# Designing a minibinder against Blc

The target is the outer membrane lipoprotein Blc from Gammaproteobacteria.

Target sequence: MVSFMNRSFGFSAASITPDRSFPTADNVDLDRYMRDWYVIAHIPPKVTRTAHNSIERYRRKGDDQIDVTFTFRKDGPNGAHKTMNPTGFVVPNTGNAVWAMQFVWPIKMQFVVSYVDDDYQTTIVARERRDFVWIMAATPQISDDAYDALVERVRQIGYDMSKLRKVPQQPAESHVSLA

Starting binder: MLKKKEFRKLLKKIFKSKAKKFSKLLGNSKDLREYAYFLYEMFDDEQRVLFIKRLDDWIKKYSK

Folding the sequences together gives this model.
């Protein structure tokens, strides 16, 4: 079984674990990382380009799996509510900073915690391809200085910064609770 | 491997021909199409080939 899947489409670790030179958090305390993260800015795929109030919720599903709930409002704060529920598989020996994200079996995509601060208030999730990135925070708004520092980190990874877009976030009390 | 335009054509064909059965099974076919576009953008070329095969297999299963 495992050998067949590994052979079929190159779902080997080579496509999930980034090169050692790729900026990656050294050690992520998974329990502290399991929270609601407000997306402050992103370089997004087209479908989520107009997202408002985007939130990524992470919860443990056993020792090495993460239940993800990603929600947003399309085309405005009162737009259509969208929900996605992929599963994250934590890659061994990466300090919990690399996950294989599965939206549809059996395809797994790279998910790299490139940065998380010491207080687990801000984080950057990135991909080695530098196609998409998410700047996220524990609060729906952060200071301009905090934001500018995170943007600089994304630039240093090597992203095309002309594609970075802020995600409008209403105050936390205005958000619909995640189920 | 399919180009982005060819994938959009294939996806429209699949959903058009199976839209009624999809609607009963998965609700709104527009939402399913948008989700598929999202995944296609997120996938690399090898993943896109597998994804198209999975969609086609799934549609065939529910079209019989």
């Amino acid at each position: 079984m495992v050998s067949f899947m590994n052979r079929s489409f190159g779902f080997s670790a080579a496509s999930i674990t980034p090169d050692r030179s790729f900026p990656t958090a050294d050690n992520v305390d998974l329990d502290r990382y399991m929270r609601d993260w407000y997306v402050i800015a992103h370089i997004p795929p087209k479908v989520t380009r107009t997202a408002h109030n985007s939130i990524e919720r992470y919860r443990r599903k056993g020792d090495d799996q993460i239940d993800v709930t990603f929600t947003f409002r399309k085309d405005g704060p009162n737009g259509a509510h969208k929900t996605m529920n992929p599963t994250g598989f934590v890659v061994p020996n990466t300090g919990n900073a690399v996950w294989a994200m599965q939206f549809v079996w059996p395809i797994k995509m790279q998910f790299v915690v490139s940065y998380v601060d010491d207080d687990y208030q801000t984080t950057i999730v990135a991909r080695e391809r530098r196609d998409f990135v998410w700047i996220m925070a524990a609060t729906p708004q952060i200071s301009d200085d905090a934001y500018d520092a995170l943007v600089e980190r994304v630039r240093q990874i090597g992203y095309d910064m002309s594609k970075l877009r802020k995600v409008p976030q209403q105050p936390a009390e205005s958000h619909v609770s995640l189920a | 491997m399919l180009k982005k335009k060819e994938f959009r054509k294939l996806l429209k064909k699949i959903f058009k021909s199976k839209a009624k059965k999809f609607s009963k099974l998965l609700g709104n076919s527009k939402d399913l199409r948008e989700y598929a576009y999202f995944l296609y953008e997120m996938f690399d070329d090898e993943q896109r080939v597998l994804f198209i095969k999975r969609l086609d297999d799934w549609i065939k299963k529910y079209s019989k």

All structures and changes in binding described here are computed predictions, not measurements.

## The central patch and its charged rim

The first candidate swaps binder Tyr35 to Gln, Phe43 to Leu, Glu46 to Asp and Leu50 to Ile. Tyr35 lies against target Met84 and Phe103, Phe43 against target Val104, Ile107 and Met109, and Leu50 against target Phe9, Phe11 and Ile107; Glu46 grazes target Phe9. Compared with the starting design, the initial reference, these swaps produce looser predicted binding. Gln35 hardly reaches the target, Leu43 loses target Val104, and the other two disengage, suggesting a loss of hydrophobic coverage.

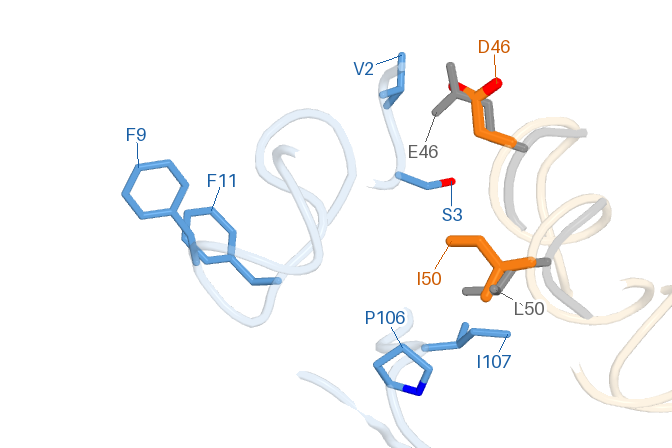
Binder Leu50 to Ile and Glu46 to Asp near target Phe9, Phe11 and Ile107, with old side chains gray, new ones orange and target residues blue. The close-ups each come from a single predicted structure, whose polar contacts are dashed; some don't hold up in repeat predictions, and the text doesn't count them.

Next, binder Phe38 goes to Tyr and Leu39 to Val. Phe38 sits among target Pro45, Val47, Thr48, Met84 and Phe103, while Leu39 touches target Phe103 and Val104. Grafting both swaps onto the reference improves its modelled grip, and this becomes the reference. Tyr38 keeps the same partners, Val39 keeps only target Phe103, and binder Glu34 gains a salt bridge to target Lys74. Tyrosine's hydroxyl may suit this partly polar site, though neither swap is tested alone.

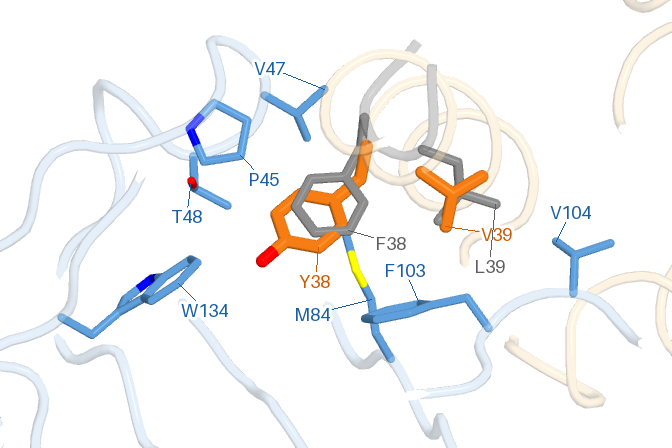
Binder Phe38 to Tyr and Leu39 to Val near target Pro45, Met84 and Phe103.

Another candidate combines binder Asp31 to Met, Tyr38 to Glu, Met42 to Asn and Phe43 to Gln. Asp31 pairs with target Lys82, while the others cover the hydrophobic surface around target Pro45, Phe103 and Met109. In the prediction, this appears to compromise binding severely. No reliable pose emerges, plausibly because polar groups are costly to bury there.

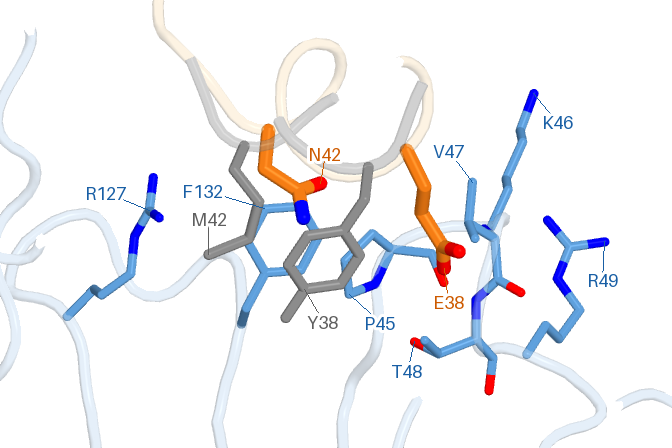
Binder Tyr38 to Glu and Met42 to Asn, overlaid on the reference pose near target Pro45 and Phe132.

Binder Glu34 to Arg and Phe43 to Trp alter, respectively, the partner of target Lys74 and Lys82 and the ring beside target Ile107. The change seems to hurt predicted binding badly. The binder cannot be placed with confidence; arginine probably repels the lysines, and tryptophan may be too bulky.

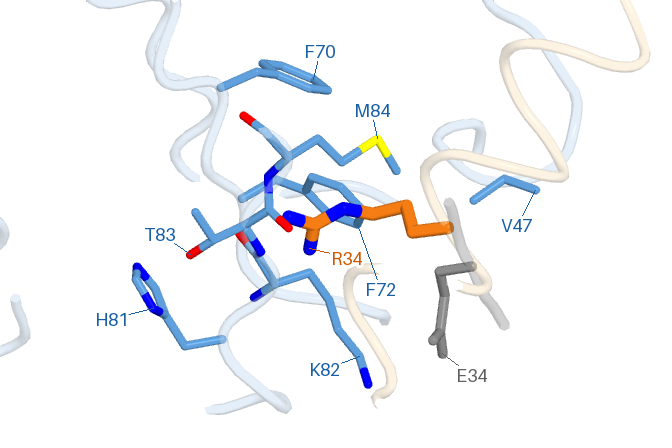
Binder Glu34 to Arg, overlaid on the reference pose near target Lys82.

## Helix 3 and the target's Ile107 loop

Binder Leu50, which touches target Phe11 and Ile107, goes to Ile, and Trp58, which has no steady contact, goes to Phe. The variant is predicted to bind about as strongly as the reference and is not kept. Ile50 retains only target Ile107, and binder contacts with target Lys74 and Trp134 lapse, apparently at little cost.

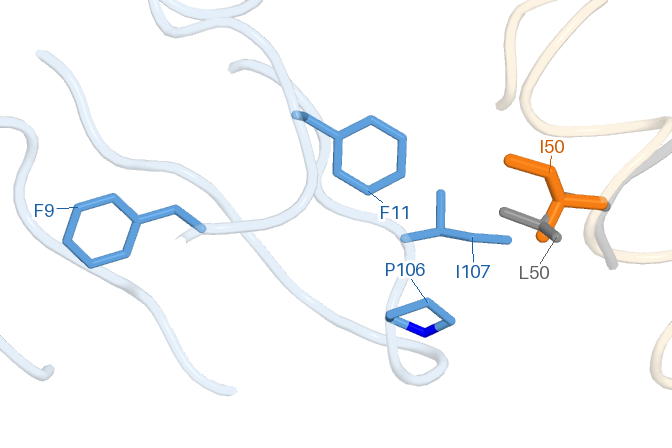
Binder Leu50 to Ile near target Phe11 and Ile107.

Binder Leu50 to Met comes with Phe51 to Trp, whose original ring rests on target Val104. Compared with the reference, the pair produces much looser predicted binding. No dependable pose is found, so crowding by the larger ring is only a possible explanation.

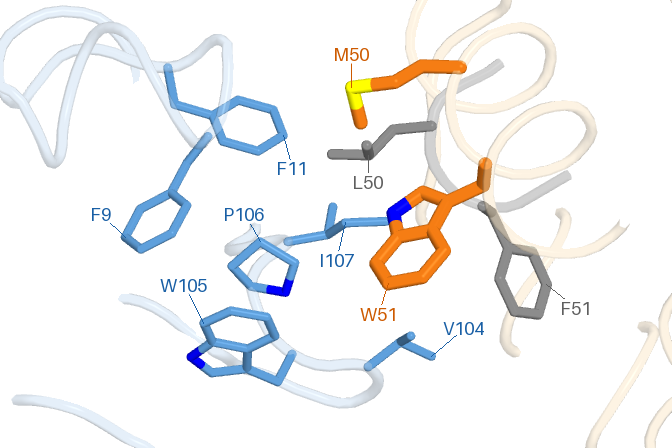
Binder Phe51 to Trp and Leu50 to Met, overlaid on the reference pose near target Val104 and Ile107.

Binder Lys30, which grazes target Thr83, goes to Tyr, and Gln47 goes to Glu. Gln47 touches target Ile107 and hydrogen-bonds to the backbone of target Lys108. Grafting these onto the reference greatly loosens its modelled grip. The pose changes, with Tyr30 free and Glu47 meeting target Ala13 and Arg129. Glutamate lacks glutamine's hydrogen-bond donor, which may favor a salt bridge to that arginine instead.

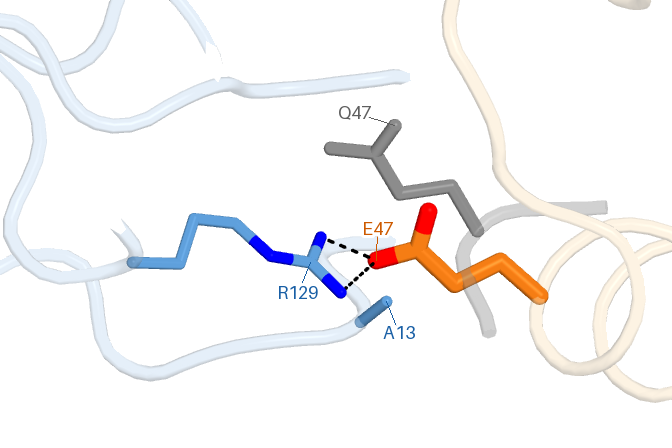
Binder Gln47 to Glu near target Ala13 and Arg129, with the old binder overlaid on the new pose.

## Helices 1 and 2 and the adjoining loops

This candidate swaps binder Leu10 to Ile, Phe22 to Leu, Lys30 to Glu and Glu41 to Asp. Only Glu41 is well engaged, touching target Pro45 and Lys46 and hydrogen-bonding to the backbone of target Lys46 and Val47. In the prediction, the set appears to boost binding greatly, and all four swaps enter the reference. Asp41 keeps target Pro45 and the bond to target Lys46, Leu22 brushes target Met5, and Ile10 and Glu30 stay free. Unchanged binder Leu26 and Leu32 now reach target Phe4, with Leu32 also meeting target Val2. This added hydrophobic contact may explain the gain, but no single swap can be credited.

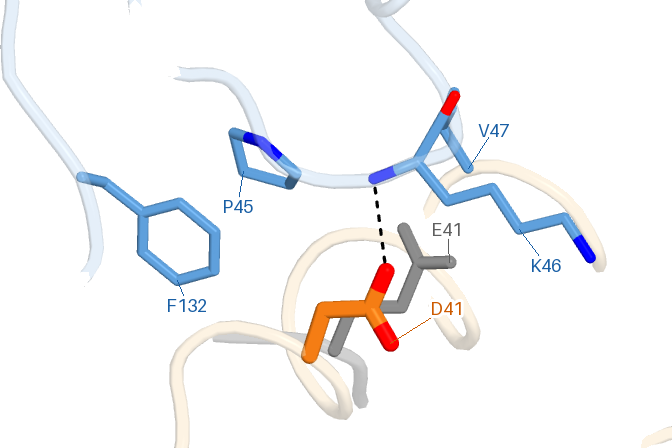
Binder Glu41 to Asp near target Pro45, Lys46 and Val47.

Next come binder Met42 to Leu and Trp58 to Phe. Met42 nestles among target Pro45, Phe103, Met109 and Phe132, and Trp58 now touches target Phe4, Met5 and Val104. The change seems to hurt predicted binding greatly. Leu42 keeps those neighbors, but its backbone loses a hydrogen bond to target Arg129. Phe58 disengages, and binder Leu26 and Leu32 lose contacts at the target's N-terminus. Phe58 was tolerated earlier, so either Leu42 is responsible or tryptophan matters more once engaged.

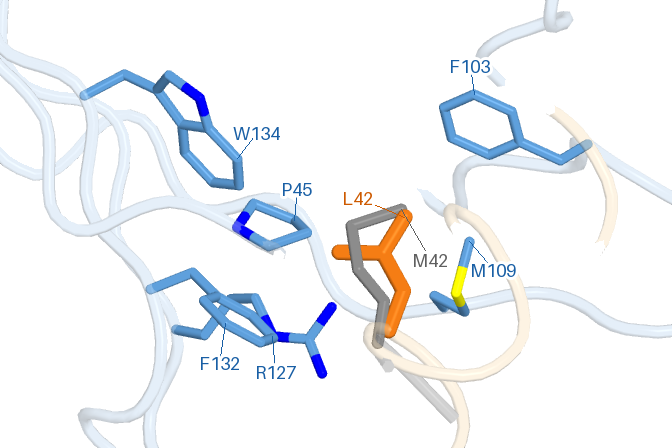
Binder Met42 to Leu near target Pro45, Met109 and Phe132.

Binder Ile10, without a steady partner, goes to Leu, and Leu26, resting on target Phe4, goes to Phe. The variant is predicted to bind far less strongly than the reference. Neither new residue holds the target, and binder Leu32 leaves the target's N-terminus. Target Lys46 gains a salt bridge with binder Asp41 but also a like-charged neighbor, binder Lys4. The ring at position 26 may fit poorly.

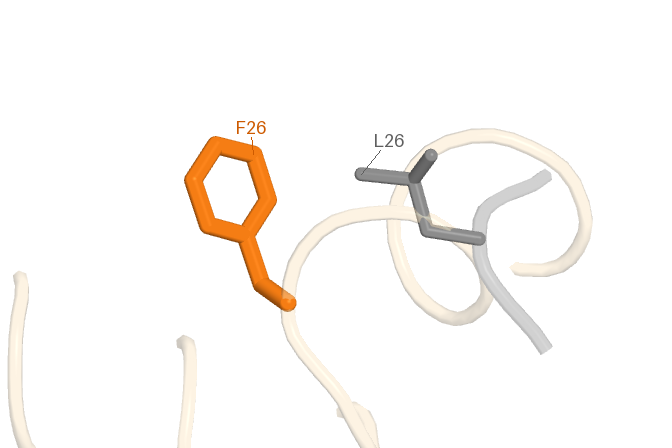
Binder Leu26 to Phe, with the old binder overlaid on the new pose and no target residue close enough to draw.

Binder Met42 to Leu and Phe43 to Leu alter two neighbors that share target Met109. Compared with the reference, they produce much looser predicted binding. Leu43 loses target Val104 and Ile107, Leu42 loses the bond to target Arg129, and contacts with target Val2 and Phe4 lapse. Leucine probably cannot span the surface that the ring covers.

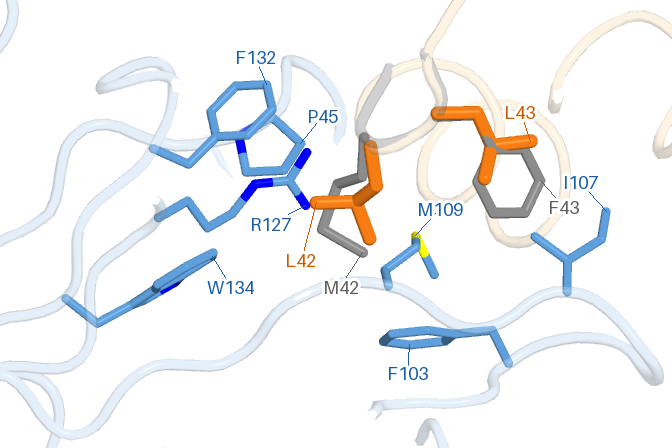
Binder Met42 to Leu and Phe43 to Leu near target Ile107 and Met109.

Binder Leu22 to Ile and Ser29 to Asn alter glancing contacts with target Met5 and Met1, while Phe43 to Asn and Leu50 to Ala alter partners of target Ile107. Grafting all four onto the reference sharply loosens its modelled grip. Ile22 and Asn29 sit free, Asn43 retains only target Met109, and Ala50 scarcely reaches target Ile107. Lost hydrophobic packing, here and at the target's N-terminus, is the likely cause.

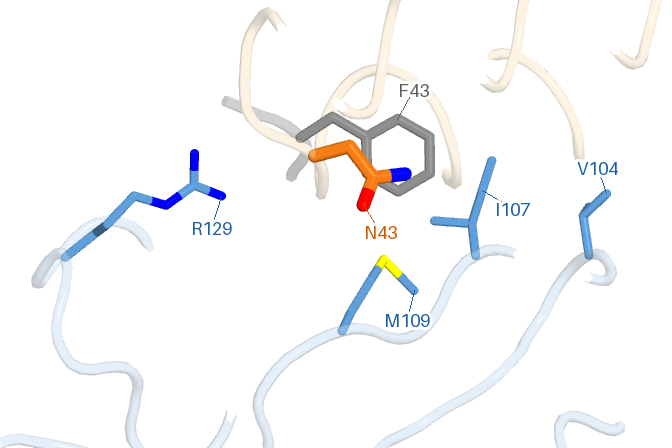
Binder Phe43 to Asn near target Val104, Ile107 and Met109.

Another candidate swaps binder Leu22 to Arg, Glu30 to Phe, Val39 to Leu and Met42 to Ile. Leu22 brushes target Met5, Glu30 is free, and the other two share target Phe103. In the prediction, this appears to compromise binding severely. Phe30 gains target Val47, Phe72, Lys82 and Met84, and Leu39 gains target Val104. However, Arg22 disengages, Ile42 loses the bond to target Arg129, and binder Asp31 loses its salt bridge. Together with reduced packing on the target's N-terminus, these losses seem to outweigh the gains.

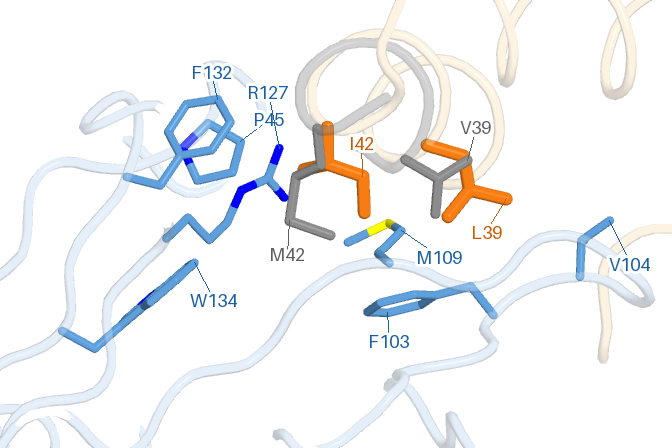
Binder Met42 to Ile and Val39 to Leu near target Phe103, Val104 and Phe132.

## The face formed by helices 2 and 3

Binder Gln47 to Asn and Leu50 to Ile both alter residues touching target Ile107. The change seems to hurt predicted binding badly. Both keep that contact, but the hydrogen bond to target Lys108 disappears, as does packing on the target's N-terminus. Ile50 was tolerated in an earlier pair, which casts suspicion on asparagine's shorter reach.

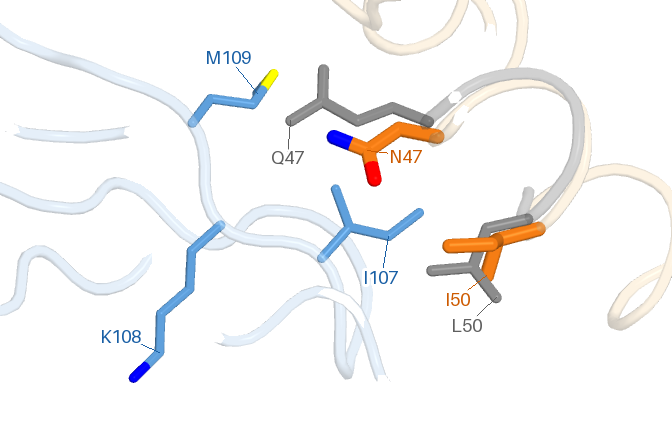
Binder Gln47 to Asn and Leu50 to Ile near target Ile107 and Lys108.

Binder Leu26 to Asn, Glu34 to Asp, Phe43 to Ala and Gln47 to Asp alter contacts with target Phe4, the Lys74 and Lys82 pair, and the Ile107 loop. The variant is predicted to bind less strongly than the reference. Asp34 keeps both salt bridges and Asp47 finds target Arg7, but Asn26 and Ala43 make little or no contact, and binder Leu32 lets go. Charge pairing apparently cannot replace the lost packing.

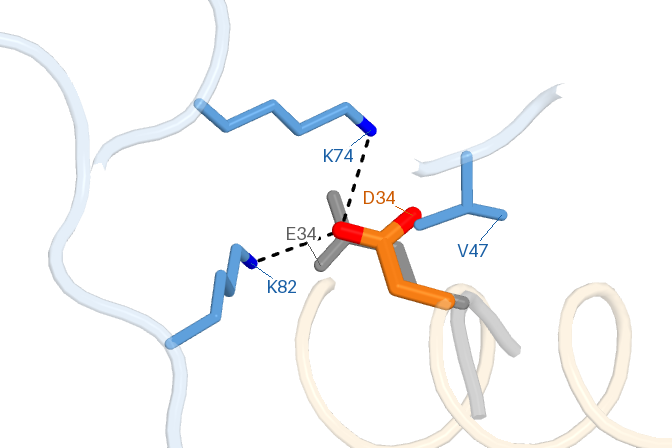
Binder Glu34 to Asp near target Val47, Lys74 and Lys82.

Binder Phe43 to Leu and Gln47 to Asn change the residues meeting target Val104 and Ile107 through Met109. Compared with the reference, they produce far looser predicted binding. Leu43 loses target Val104, Asn47 moves to target Phe11 without its hydrogen bond, and packing on the target's N-terminus again recedes. Smaller side chains here may change how the whole binder sits.

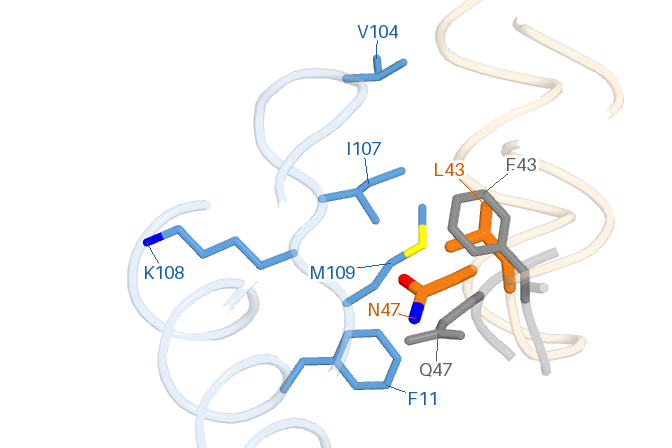
Binder Phe43 to Leu and Gln47 to Asn near target Phe11, Ile107 and Met109.

Binder Leu32 to Ala, Tyr35 to Phe, Tyr38 to Val and Phe51 to Asn alter contacts spanning target Val2, Met84, Phe103 and Val104, including Tyr35's hydrogen bond to the backbone of target Phe103. Grafting them onto the reference drastically loosens its modelled grip. No trustworthy pose remains, probably because so much packing surface is removed at once.

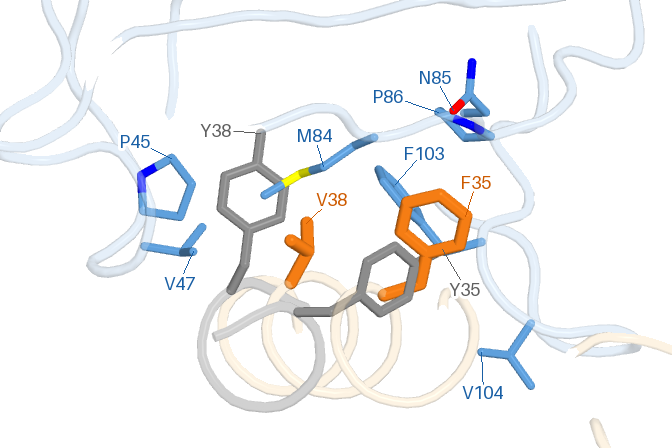
Binder Tyr35 to Phe and Tyr38 to Val near target Pro45, Met84 and Phe103.

## The whole interface

The best design carries Leu10 to Ile, Phe22 to Leu, Lys30 to Glu, Phe38 to Tyr, Leu39 to Val and Glu41 to Asp. Its interface is confidently modelled, and its predicted binding is far stronger than the starting binder's.

Final binder: MLKKKEFRKILKKIFKSKAKKLSKLLGNSEDLREYAYYVYDMFDDEQRVLFIKRLDDWIKKYSK

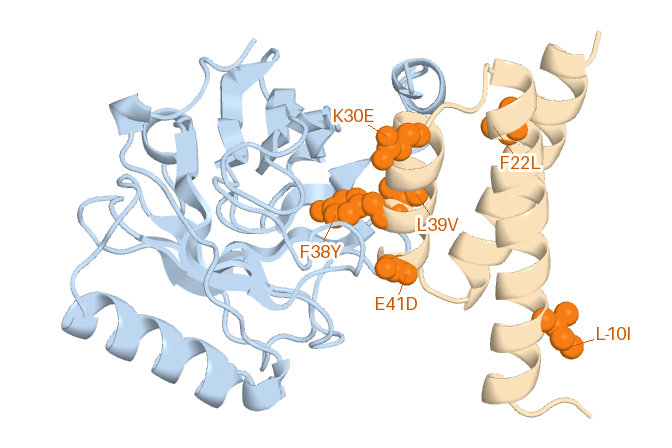
The final complex, with the target pale blue, the binder pale orange and changed side chains as orange spheres.

The predictions favor a broad hydrophobic face: binder Tyr35 and Tyr38 over target Met84 and Phe103, flexible Met42 beside target Pro45 and Phe132, and Phe43 across target Val104, Ile107 and Met109. Binder Leu50 and Phe51 extend this face, while Leu26, Leu32 and Trp58 cover the target's N-terminus, a contact easily lost after distant swaps.

At the rim, they favor acids at binder positions 31 and 34 facing the target's lysines, and hydrogen bonds from binder Asp41 and Gln47 to the target backbone. They disfavor polar or smaller residues in the central patch, branched replacements at binder 42, bulkier rings at 26, 43 or 51, a positive charge at 34, and shorter or acidic residues at 47. Since every candidate combines swaps, these preferences for single positions remain inferences.